Nanobody substitutions against a Spiruromorpha bis(5'-adenosyl)-triphosphatase

This site on bis(5'-adenosyl)-triphosphatase from Spiruromorpha mixes small hydrophobic side chains with glutamates, basic residues and exposed backbone, spread over helices and loops. A binder has to cover the nonpolar surface while making up for the water it strips from the polar groups. The structures here are predicted, and every binding outcome is inferred from them without any measurement.

Target sequence: MYDFGEHSIASEFVFYRTAYSFCFVNRCPVLVGHVLVCPIRKVTRLTELSNLETSDLFITAKRIQAMLEAHYGTTSSTVCVQDGPESGQTVSHVHIHILPRRKGDFGGNADNVYHELAEHDKPGSEKKFRDKKEMQEEAEVYRSILAKANS

Starting nanobody: QVQLVESGGGLVQPGGSLRLSCAASGFTLRWYGMGWFRQDPGKEREFVAALSWDGDIAAYADSVKGRFTISRDNAKNTLYLQMNNPKPEDTAVYYCARLLNLRRPTLPEEYDYWGQGTQVTVSS

Predicted structure:
Amino acid sequence: MYDFGEHSIASEFVFYRTAYSFCFVNRCPVLVGHVLVCPIRKVTRLTELSNLETSDLFITAKRIQAMLEAHYGTTSSTVCVQDGPESGQTVSHVHIHILPRRKGDFGGNADNVYHELAEHDKPGSEKKFRDKKEMQEEAEVYRSILAKANS
Amino acid sequence: QVQLVESGGGLVQPGGSLRLSCAASGFTLRWYGMGWFRQDPGKEREFVAALSWDGDIAAYADSVKGRFTISRDNAKNTLYLQMNNPKPEDTAVYYCARLLNLRRPTLPEEYDYWGQGTQVTVSS
């Protein structure tokens, strides 16, 4: 179990961890492959991270981006942090969004990613939560790929 | 336990058609790219075709472009290779395989599980 703000993330949804960070699948992904990378310590703002935590977090995000791009056959990603409430942070815990991007996603409107992330993060918005079995399957895919890369 | 089982091979006349199937078990096909390779005895496996996890992007070896079509039915957990207008040089054992890296689909090392193969013989 890992804390993500006020939430608990079950281990079966976590597919990678380091000494300082963990990576988990999204219950409401805006695109296929939309995952989160998060420091293990519950920290609200990027500027509160130590240098070791910051380095580990972004090195981890880079590794996960590369895996997702290879796995899904994409060559672009949106990698972003909504840091603070005015930027759209609704869970008070630093997290990096990684979204593999394809030509034509969001109906060809590449900037719609901002609207989609804002709608997902709004409190009280109606969200379509996907099946826990699907989430477990996705996490197992990434776990398997990352394990082979380390062998 | 991951398994890939090819079927549908056999003898076919030049200019005819044949459809190969690859039934996947032990994993959900929709998360993975998939590919077809073929092999003559004593030779290395040759790339034939690959297909993205959602079926939208396909790659083909030049020798089969326009004649073979790769497809998938994720609901049936099955990959297909439609072989139209086969030639005697298409005679081989055909293998399906699970692809981990859709950016490098022609490289056998990017595939982690392989089927046992199905023989296709194109009569002369």

Numbering is sequential along each chain and follows no antibody scheme. Each mutant is made from the working design, the best nanobody so far.

Mutant 1 changes W to R at position 31, Y to H at 32 and W to F at 53. In CDR1, W31 lies against target E134, E137, E138 and V141 and hydrogen bonds to E137 and H71, while Y32 touches target H71 and V141. In CDR2, W53 covers target V32 and Y72. The combination is predicted to impair binding severely. No reliable complex emerges, perhaps because aromatic surface is lost, but no single substitution can be blamed.

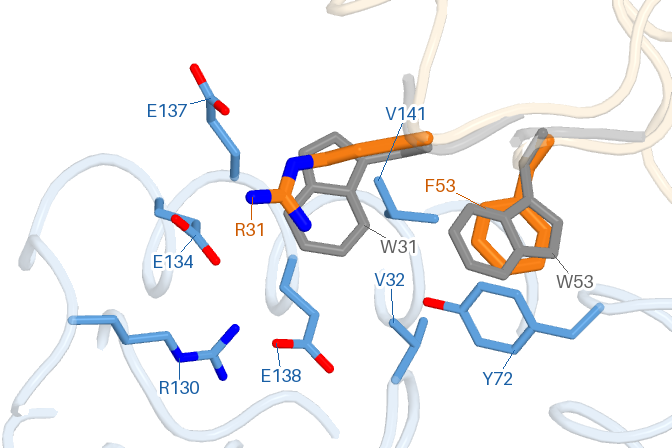
W31R and W53F overlaid on the working design's pose near target V32, Y72 and E137, with old side chains gray, new ones orange and target residues blue. The close-ups each come from a single predicted structure, whose polar contacts are dashed; only those that persist from model to model count as bonds in the text.

Mutant 2 changes L to F at position 102 in CDR3, where leucine rests on target Y72 and forms a backbone-to-backbone hydrogen bond with A70. This is predicted to impair binding greatly. Phenylalanine only grazes target A70 and H71, and binder Y32 and R103 lose their packing on H71 and G73 respectively. The ring probably fits poorly and displaces the loop.

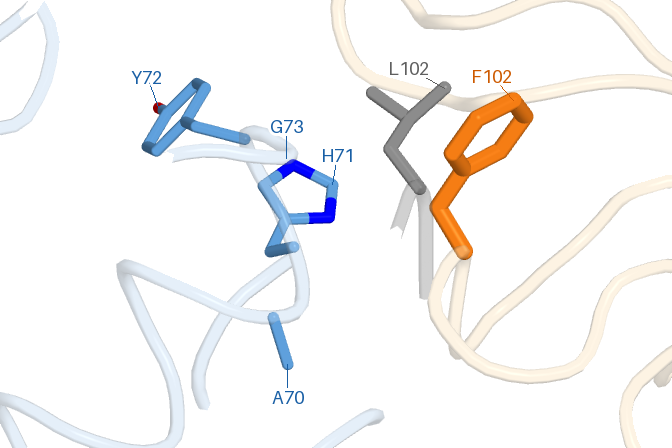
L102F beside target A70, H71, Y72 and G73.

Mutant 3 combines W to Y at position 53, L to S at 100 and N to V at 101. W53 meets target V32 and Y72, while in CDR3 L100 touches target K148 and N101 touches A70. A large impairment of binding is predicted. The nanobody's placement becomes uncertain, possibly through reduced packing at 53 and 100.

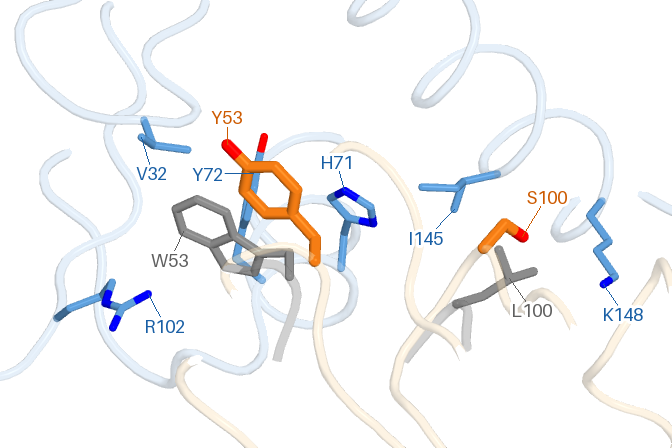
W53Y and L100S with target V32, Y72, I145 and K148.

Mutant 4 changes only N to R at position 101, against target A70. It is predicted to impair binding sharply. There are no dependable contacts to interpret, though a long, charged side chain may be hard to accommodate here.

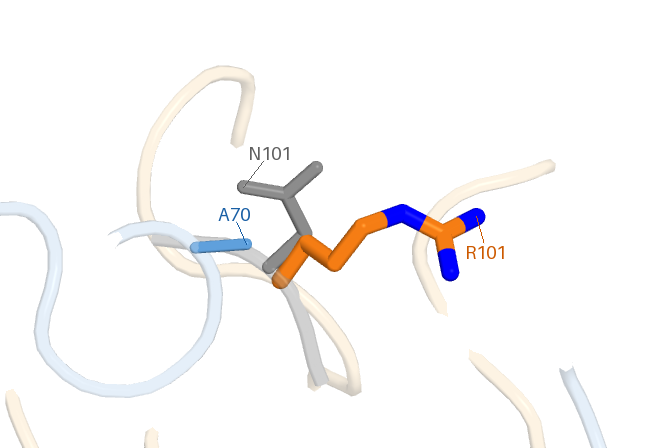
N101R beside target A70.

Mutant 5 changes Y to G at position 32, L to M at 100 and R to N at 103. Y32 touches target H71 and V141, L100 touches K148, and R103 in CDR3 forms a salt bridge with target E69 while lying over A70 and G73. Together these are predicted to impair binding heavily, and no clear pose remains. Removing the ring at 32 is one plausible cause.

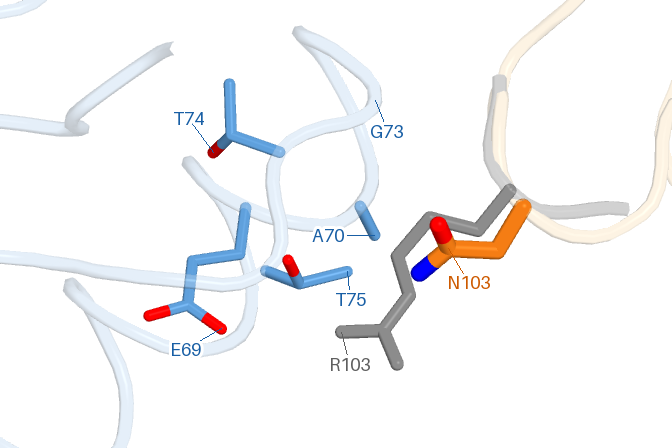
R103N overlaid on the working design's pose near target E69, A70 and G73.

Mutant 6 changes I to R at position 57, L to W at 100 and R to Q at 103. I57 in CDR2 only brushes target R102, L100 touches target K148, and R103 pairs with target E69. The set is predicted to improve binding and becomes the working design. R57 hydrogen bonds to the target backbone at Y72 and G73. W100 rests on target I145 and makes a backbone hydrogen bond to H71. Q103 trades the salt bridge for hydrogen bonds to the target backbone at E69 and T74. Both nonpolar burial and satisfied backbone groups may help, but their shares cannot be separated.

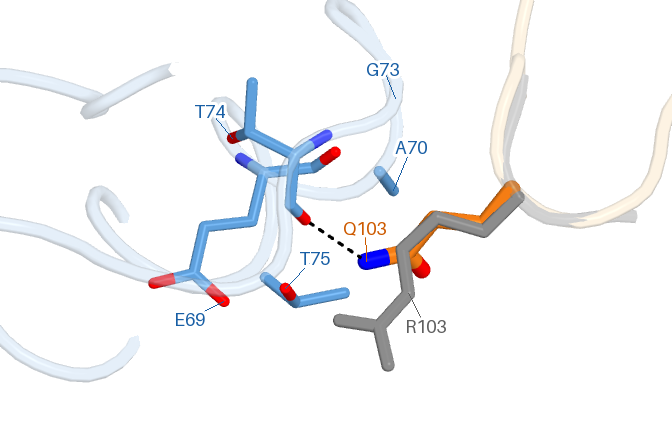
R103Q with target E69, A70, G73 and T74.

Mutant 7 changes W to N at position 31, Y to T at 32 and Q to S at 103. The two aromatics meet target H71 and V141, and Q103 bonds to the target backbone. Binding is predicted to be greatly impaired, with no settled complex. The shorter side chains probably cannot span the same surface.

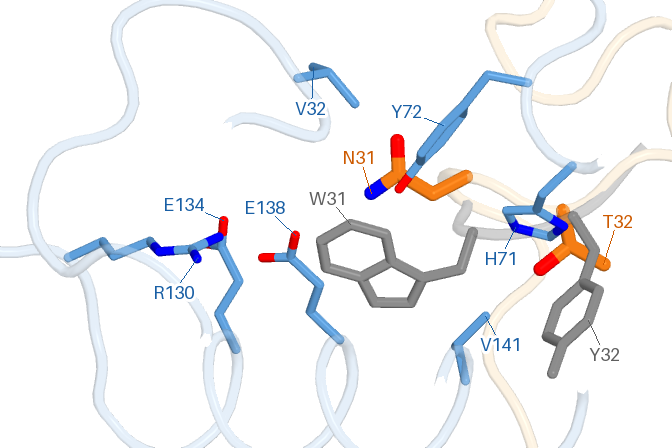
W31N and Y32T overlaid on the working design's pose near target H71, E134, E138 and V141.

Mutant 8 changes D to W at position 112 in CDR3, where aspartate now forms a salt bridge with target K148. The substitution is predicted to improve binding and is carried forward. W112 lies against target I145 and K148, suggesting that covering the isoleucine and the lysine's hydrocarbon chain is worth more than the ion pair.

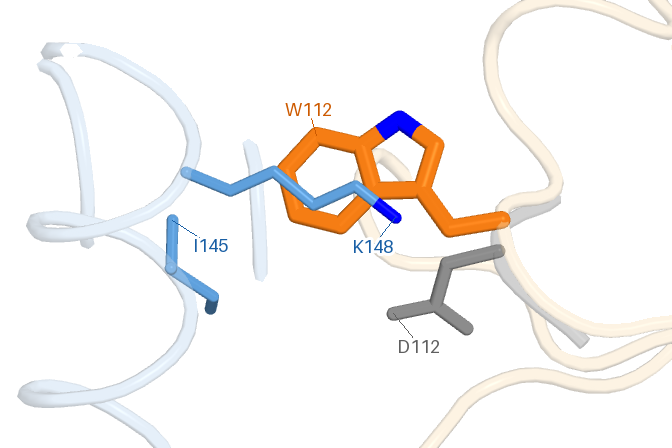
D112W with target I145 and K148.

Mutant 9 changes N to D at position 101, the contact with target A70. Despite the similar shape, this is predicted to impair binding severely and leaves the pose unresolved. Since arginine also fares badly, the position may need a neutral side chain.

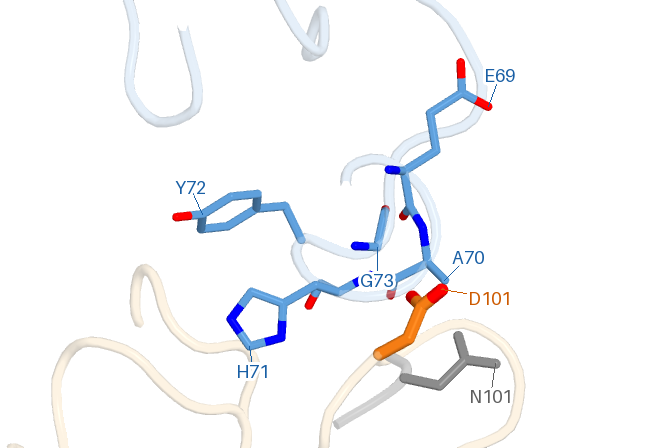
N101D overlaid on the working design's pose near target E69, A70 and H71.

Mutant 10 changes W to M at position 31 and W to E at both 100 and 112. W31 lies along the target helix bearing E137, W100 touches target A70 and I145, and W112 touches I145 and K148. The prediction is strongly impaired binding, without a trustworthy pose. Lost rings and added negative charge near a glutamate-rich surface could both contribute.

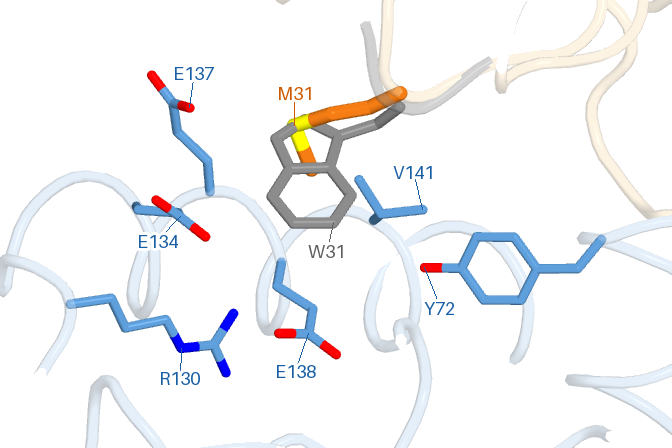
W31M overlaid on the working design's pose near target E134, E137, E138 and V141.

Mutant 11 changes L to T at position 102, where leucine now touches target H71 and Y72 and keeps its backbone bond to A70. This is predicted to impair binding greatly. No convincing complex forms in the model, and threonine may be too short and polar to replace leucine's packing.

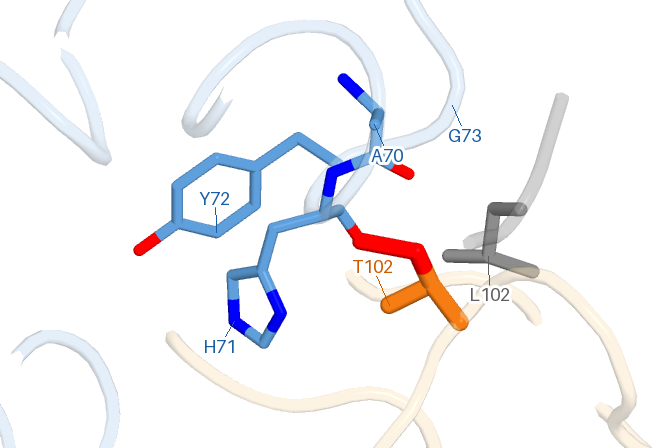
L102T beside target A70, H71 and Y72.

Mutant 12 pairs W to F at position 53 with L to Y at 102, both contacts of target Y72. The pair is predicted to impair binding severely, leaving the placement unclear. That fits the poor showing of a ring at 102 in mutant 2, although position 53 may contribute.

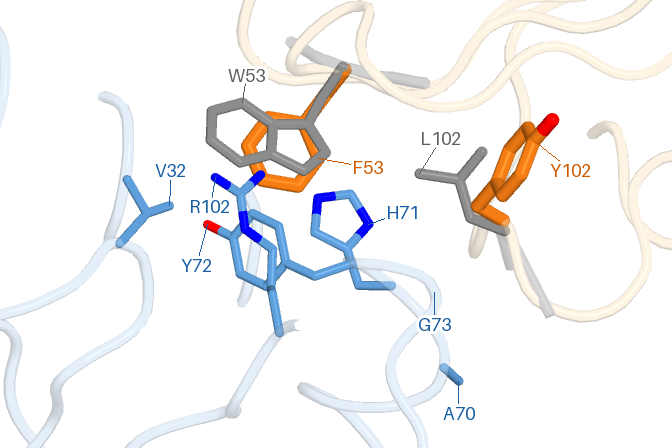
W53F and L102Y overlaid on the working design's pose near target V32, H71 and Y72.

Mutant 13 changes T to A at position 28, R to Y at 30 and L to F at 102. In CDR1, T28 hydrogen bonds to target E137 and R30 pairs with E134, while L102 rests on target H71 and Y72. Binding is predicted to be heavily impaired, with no reliable pose. Phenylalanine at 102 could suffice to explain this, so the cost at 28 and 30 is unknown.

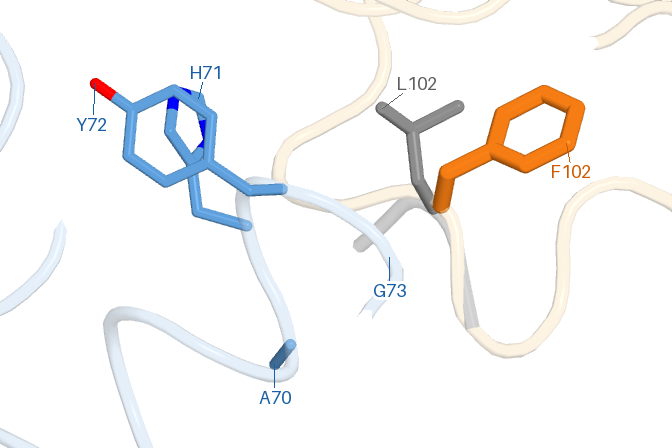
L102F overlaid on the working design's pose near target A70, H71 and Y72.

Mutant 14 changes W to L at position 31, Y to N at 32 and D to N at 54. W31 and Y32 share target H71 and V141, and D54 in CDR2 forms a salt bridge with target R102. These are predicted to impair binding sharply. The interface is undetermined, plausibly from losing the rings, the charge pair or both.

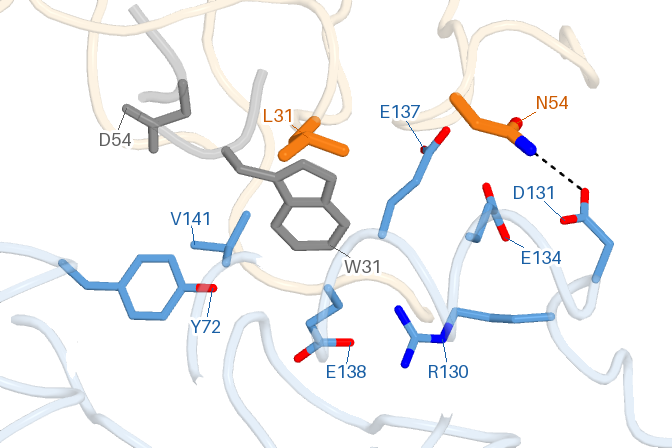
W31L and D54N with target Y72, E134, E137 and V141.

Mutant 15 changes Y to W at position 32 and R back to I at 57. Y32 touches target H71 and V141, and R57 bonds to the target backbone at Y72 and G73. The pair is predicted to improve binding, and both are kept. W32 retains the tyrosine's contacts and reaches target I145, while I57 gives up the hydrogen bonds and merely brushes target R102. The contacts suggest a gain from wider packing, but neither substitution is tested alone.

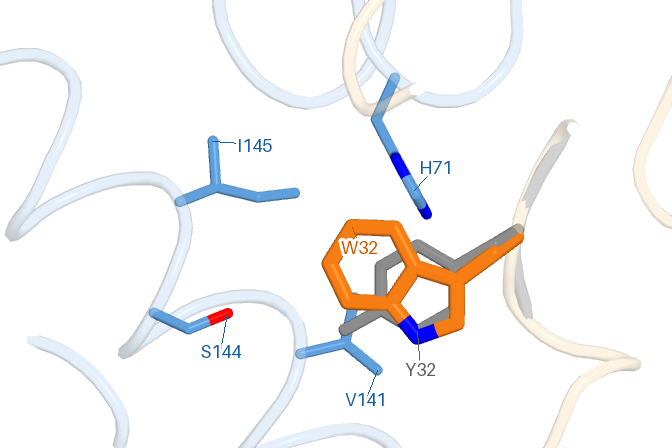
Y32W with target H71, V141, S144 and I145.

Mutant 15 is the best design overall. It differs from the start by W32, W100, Q103 and W112, which together are predicted to improve binding greatly, and its interface is modelled with confidence.

Final nanobody: QVQLVESGGGLVQPGGSLRLSCAASGFTLRWWGMGWFRQDPGKEREFVAALSWDGDIAAYADSVKGRFTISRDNAKNTLYLQMNNPKPEDTAVYYCARLWNLQRPTLPEEYWYWGQGTQVTVSS

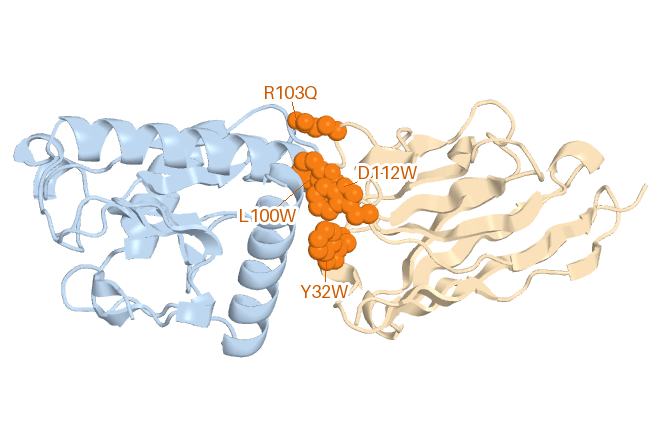
The final complex, with the target pale blue, the binder pale orange and side chains that differ from the start as orange spheres.

The predictions favor broad aromatic cover of the target helix from E134 to K148: tryptophan at binder position 31 along the glutamates and V141, and tryptophans at 32, 100 and 112 around target I145, with binder Y113 against K148. Along target E69 to T74, they favor neutral asparagine at 101, leucine at 102 and a backbone-bonding glutamine at 103. The favored design also keeps W53 on target V32 and Y72, and polar partners T28, R30 and D54 for target E137, E134 and R102. Only positions 101, 102 and 112 are tested singly, so the clearest things to avoid are charge at 101 and a ring or small polar residue at 102. Shrinking the interface aromatics is also disfavored, though that evidence comes mostly from combined substitutions.